# Tuning a nanobody against a bacterial STAS/SEC14 domain protein

The surface this nanobody covers is a patchwork of loops, the end of a helix and the target's C-terminal tail, with many polar side chains and some exposed backbone. The target is a bacterial STAS/SEC14 domain-containing protein, and the binder meets it with both CDR loops and framework residues.

Target sequence: MIKVLTNRIRRQTMSYTVTHNKNTNCILVSIEGELNLPLFVEMAKEVAHYFKEYGCRHVLNDLRHARLVESITDIYTMPKHASKIGITSSVKRALVVSGSFEEFHFLETVFVNQGNMVKMFNNINDAQQWLQSEAPHSY

Starting nanobody: QVQLVESGGGLVQAGGSLRLSCAASGFTISEAFPYWYRQAPGKEREWVAAIIPRRNRTEYADSVKGRFTISRDNAKNTVYLQMNSLKPEDTAVYYCYVANYKSYWGQGTQVTVSA

Every structure and binding outcome here comes from computer prediction, not from measurement. Each trial makes one substitution in the best design so far. Residues are numbered sequentially along each chain, without an antibody numbering scheme.

## 1. F to R at position 33

The binder's F33, in CDR1, rests against target residues K52, E53, Y54 and G55, where a helix runs into a loop. Changing it to R is predicted to impair binding severely.

The variant has no reliable docked position, so its contacts are unknown. A flexible, charged arginine is probably a poor stand-in for a flat ring on this patch. F33 stays.

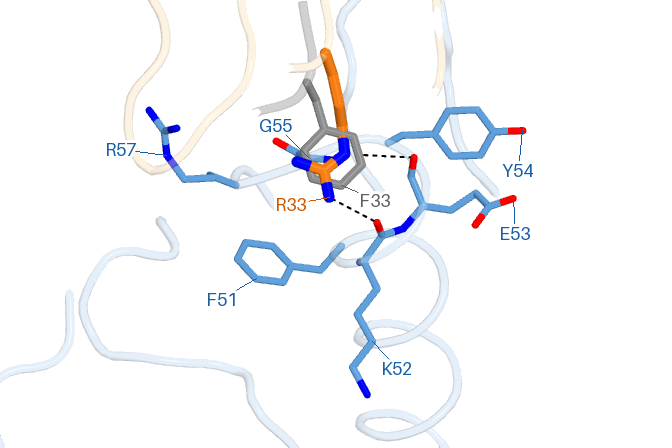
F to R at position 33 beside target residues F51 to G55 and R57, with the old side chain gray, the new one orange and the target blue. Here and below, any dashes link polar atoms that lie close in one sampled model; only those that persist from model to model count as bonds in the text.

## 2. E to Y at position 59

In CDR2, E59 forms a salt bridge with the target's K22. Applied to this binder, Y is predicted to be highly detrimental.

No trustworthy complex emerges. Tyrosine cannot supply the negative charge that pairs with lysine, and its bulk may add to the cost. E59 is kept.

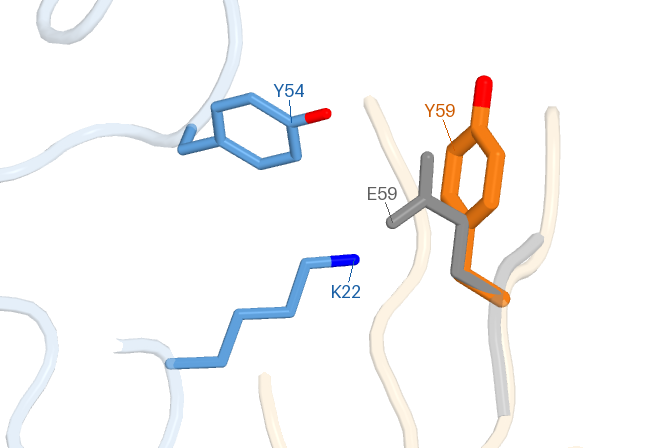
E to Y at position 59, overlaid on the earlier design's pose, with target K22 and Y54.

## 3. S to T at position 103

S103, in CDR3, only grazes the target's R57 and H58. With T modeled in its place, binding appears to be enhanced.

The threonine packs against target R57. Its extra methyl group plausibly closes a small gap while leaving the hydroxyl available. T103 is carried forward into the new best design so far.

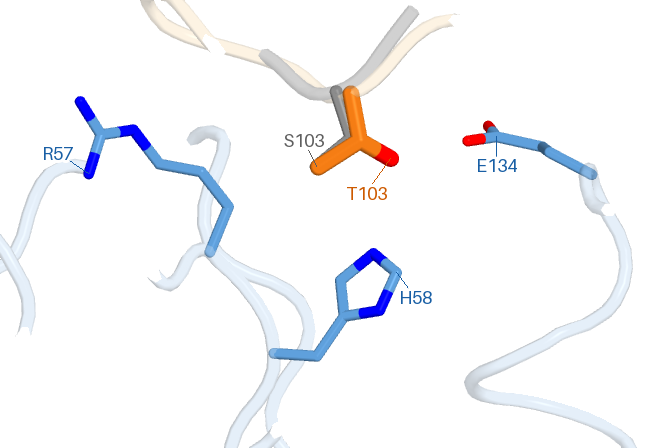
S to T at position 103, with target R57, H58 and E134.

## 4. Y to I at position 35

Y35, in CDR1, now lies against the target's N25 and hydrogen bonds to the backbone of target Y54. Carrying I here, the predicted complex appears far less stable than that of the best design so far.

Where this variant would sit is uncertain. Isoleucine is shorter and has no hydroxyl, so it presumably gives up both reach and the hydrogen bond. Y35 remains.

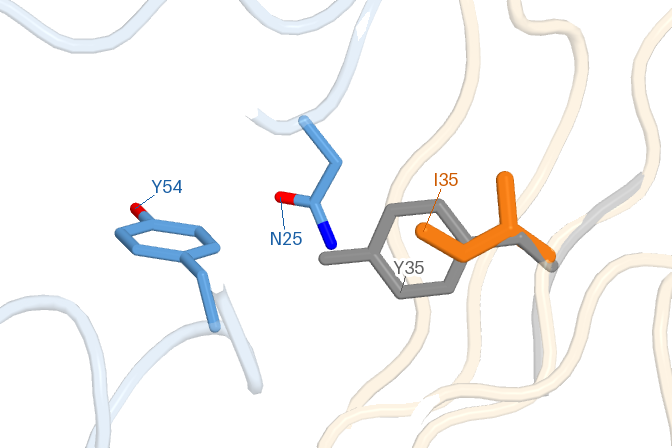
Y to I at position 35, superimposed on the earlier design's pose, with target N25 and Y54.

## 5. F to W at position 33

The binder's F33 still covers the target stretch from K52 to G55. The variant with W is predicted to associate more readily than the best design so far.

Tryptophan keeps all four packing partners and adds a hydrogen bond to the backbone of target E53. The likely advantage is that indole offers both a broad aromatic face and an NH donor, which phenylalanine lacks. W33 joins T103 in the best design so far.

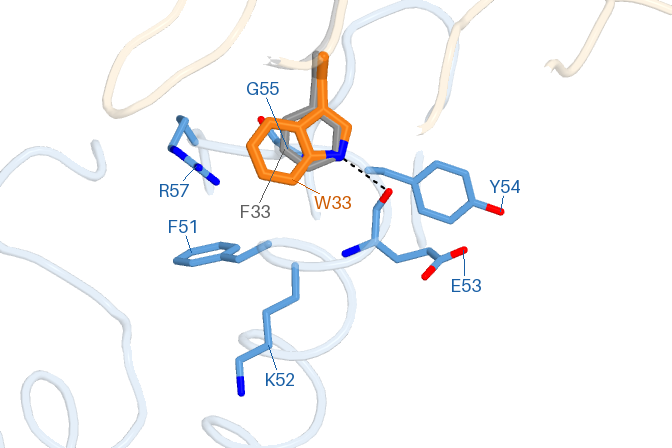
F to W at position 33, with target F51 to G55 and R57.

## 6. A to V at position 99

A99, in CDR3, sits against the target's G55. The prediction for V is greatly impaired binding.

This variant cannot be placed with confidence. Glycine has no side chain, so the alanine lies close to the target's backbone, and there may be no room for two more methyl groups. A99 is retained.

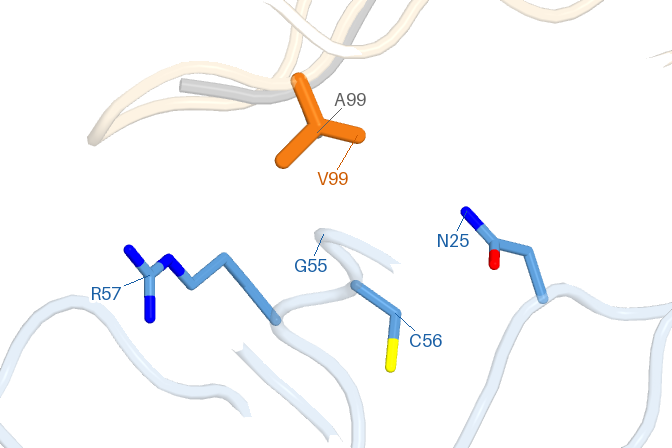
A to V at position 99, with target N25, G55, C56 and R57.

## 7. Y to N at position 35

The binder's Y35 spans the target's N25 and the backbone of its Y54. Substituting N is expected to be very harmful to binding.

The prediction yields no dependable pose. Asparagine can form hydrogen bonds, but it is probably too short to make the one tyrosine makes, and it has no ring for packing. Y35 stays.

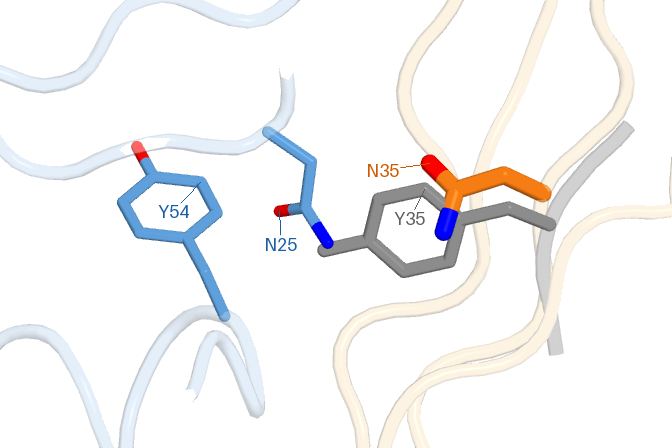
Y to N at position 35, with target N25 and Y54.

## 8. Y to W at position 97

Y97, in CDR3, both packs against the target's N25 and hydrogen bonds to it. Modeled with W, the binder appears to lose much of its affinity.

No clear binding arrangement is found. Tryptophan is aromatic too, but it is wider and holds its donor elsewhere, which may spoil the fit to N25. The tyrosine is kept.

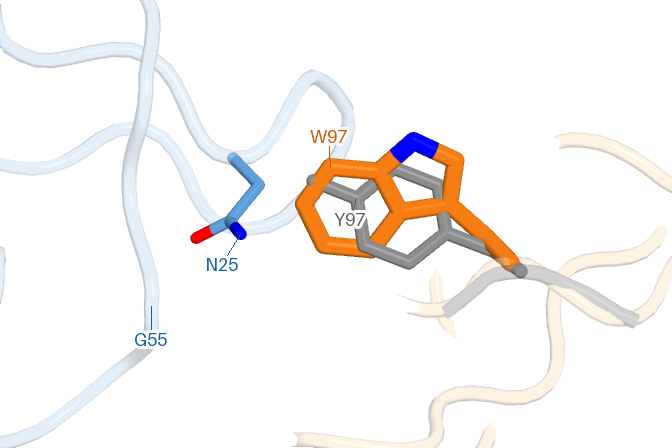
Y to W at position 97, laid onto the earlier design's pose, with target N25 and G55.

## 9. Y to R at position 97

The starting point is again the binder's Y97, with its two kinds of contact to target N25. With R, the computed complex looks much less stable than that of the best design so far.

Its geometry is unresolved. Arginine has donors to spare, so hydrogen bonding ability alone seems insufficient. Together with the tryptophan result, this suggests that the site needs tyrosine's particular shape, and Y97 remains.

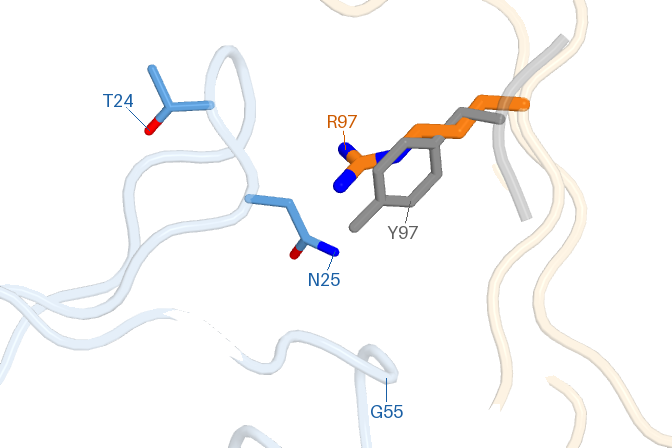
Y to R at position 97, with target T24, N25 and G55.

## 10. W to Q at position 33

The binder's W33 covers target K52 to G55 and hydrogen bonds to the E53 backbone. The Q variant is predicted to associate far less readily than the best design so far.

There is no credible pose to inspect. Glutamine has an NH donor but, like arginine, no aromatic ring. The ring therefore looks like the main requirement, with the hydrogen bond a bonus. W33 stays.

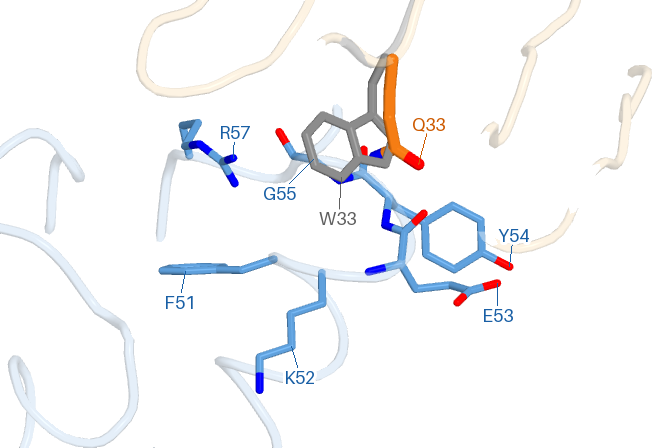
W to Q at position 33, overlaid on the earlier design's pose, with target F51 to G55 and R57.

## 11. T to L at position 103

The binder's T103 leans on the target's R57. For L, the prediction is weaker binding.

Leucine packs against both R57 and H58 of the target, so the contacts alone do not explain the decline. Perhaps this polar spot suits a compact side chain with a hydroxyl better than a larger, oily one. T103 is retained.

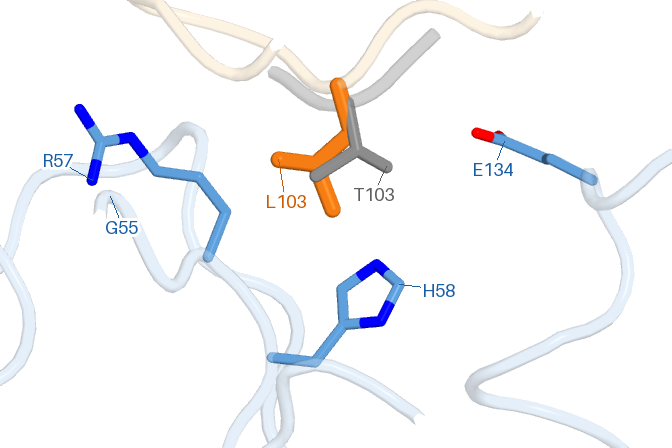
T to L at position 103, with target G55, R57, H58 and E134.

## 12. Y to V at position 35

The binder's Y35 touches target N25 and bonds to the target's backbone at Y54. Putting V here is predicted to be strongly detrimental to binding.

The variant finds no convincing position on the target. Isoleucine, asparagine and valine differ in polarity, but all lack tyrosine's ring and distant hydroxyl, the likely common cause. Y35 is kept.

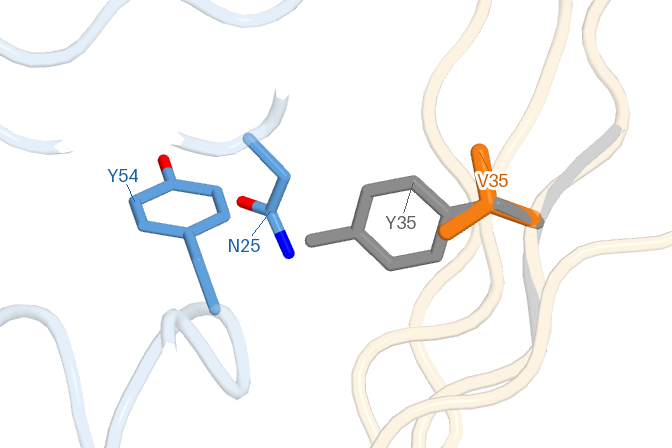
Y to V at position 35, superimposed on the earlier design's pose, with target N25 and Y54.

## 13. E to L at position 59

The binder's E59 pairs its charge with target K22. When L is modeled there, binding appears to suffer.

Leucine packs against target Y54 instead, the salt bridge is gone, and the binder's W33 no longer packs against target E53. The setback is smaller than with tyrosine, but both results suggest that an uncharged side chain does not make up for the lost ion pair. E59 remains.

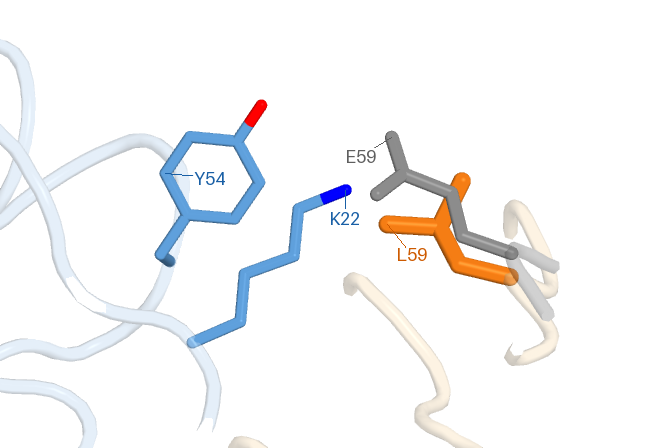
E to L at position 59, with target K22 and Y54.

## 14. N to R at position 100

N100, in CDR3, uses its backbone to hydrogen bond to the target's R57. Carrying R, the predicted complex appears about as stable as that of the best design so far.

The same backbone bond persists, which probably explains why the side chain matters little here. With no clear gain, N100 stays.

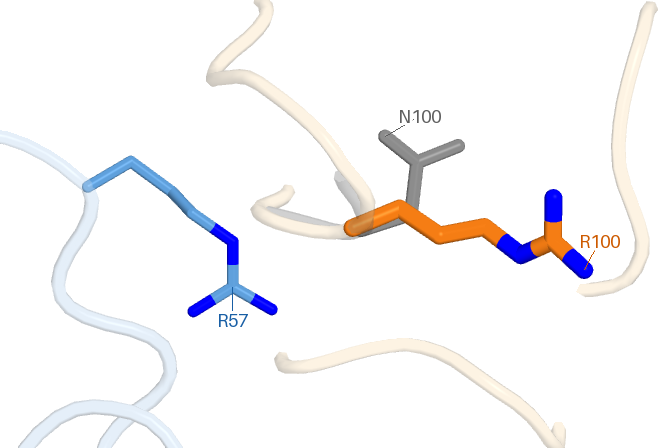
N to R at position 100, with target R57.

## 15. T to R at position 103

The binder's T103 makes its packing contact with target R57. The R variant is expected to associate much less readily than the best design so far.

Arginine packs against and hydrogen bonds to target H58, bonds to the backbone of target L131, and forms a salt bridge with target E134. However, it no longer packs against target R57. Elsewhere, the binder's Y35 loses its packing on target N25, and its Y101 loses a backbone hydrogen bond to target S90. Accommodating the long side chain may shift the binder, at a cost the new contacts cannot repay. T103 is kept.

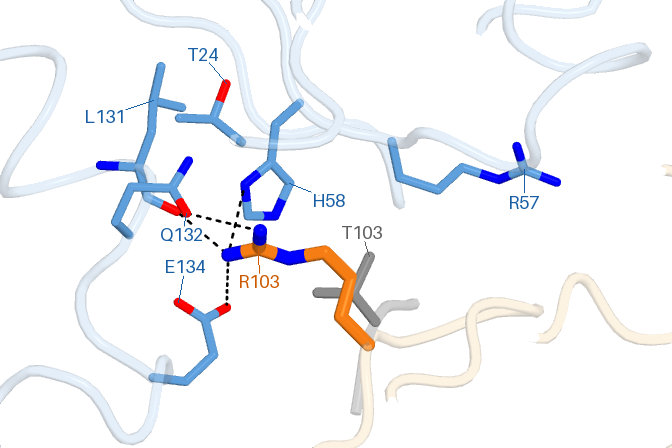
T to R at position 103, with target T24, R57, H58, L131, Q132 and E134.

## What this target wants from a binder

The best design overall carries two substitutions, S to T at position 103 and F to W at position 33. It is predicted to bind far better than the starting nanobody, though confidence in its modeled interface is only moderate.

Final nanobody: QVQLVESGGGLVQAGGSLRLSCAASGFTISEAWPYWYRQAPGKEREWVAAIIPRRNRTEYADSVKGRFTISRDNAKNTVYLQMNSLKPEDTAVYYCYVANYKTYWGQGTQVTVSA

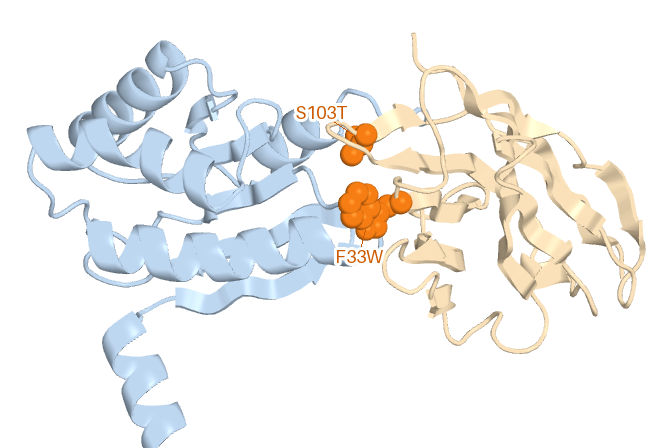
The whole final complex, with the target pale blue, the binder pale orange and the side chains that differ from the start as orange spheres.

The predictions favor aromatic side chains at the heart of the binder's interface. Position 33 does best with tryptophan, which covers target K52 to G55 and bonds to the backbone there. Positions 35 and 97 favor tyrosine, whose ring and hydroxyl suit the region around target N25 and Y54.

Nearby, the predictions favor glutamate at binder position 59 opposite target K22, a small alanine at 99 against target G55, and a compact threonine at 103 against target R57. Position 100 works through its backbone and accepts either asparagine or arginine.

Other modeled contacts go untested. The binder's framework residues Y37 and W47 meet target K22 and N23, while its R45, Y95 and W105 hold the target's C-terminal region. In CDR2, the binder's I52 and R57 both contact target E53.

The changes to avoid, on these predictions, are removing the ring at binder position 33, replacing either tyrosine at 35 or 97, dropping the charge at 59, and going larger than alanine at 99 or threonine at 103. Extra contacts at one position are no guarantee of a better fit overall.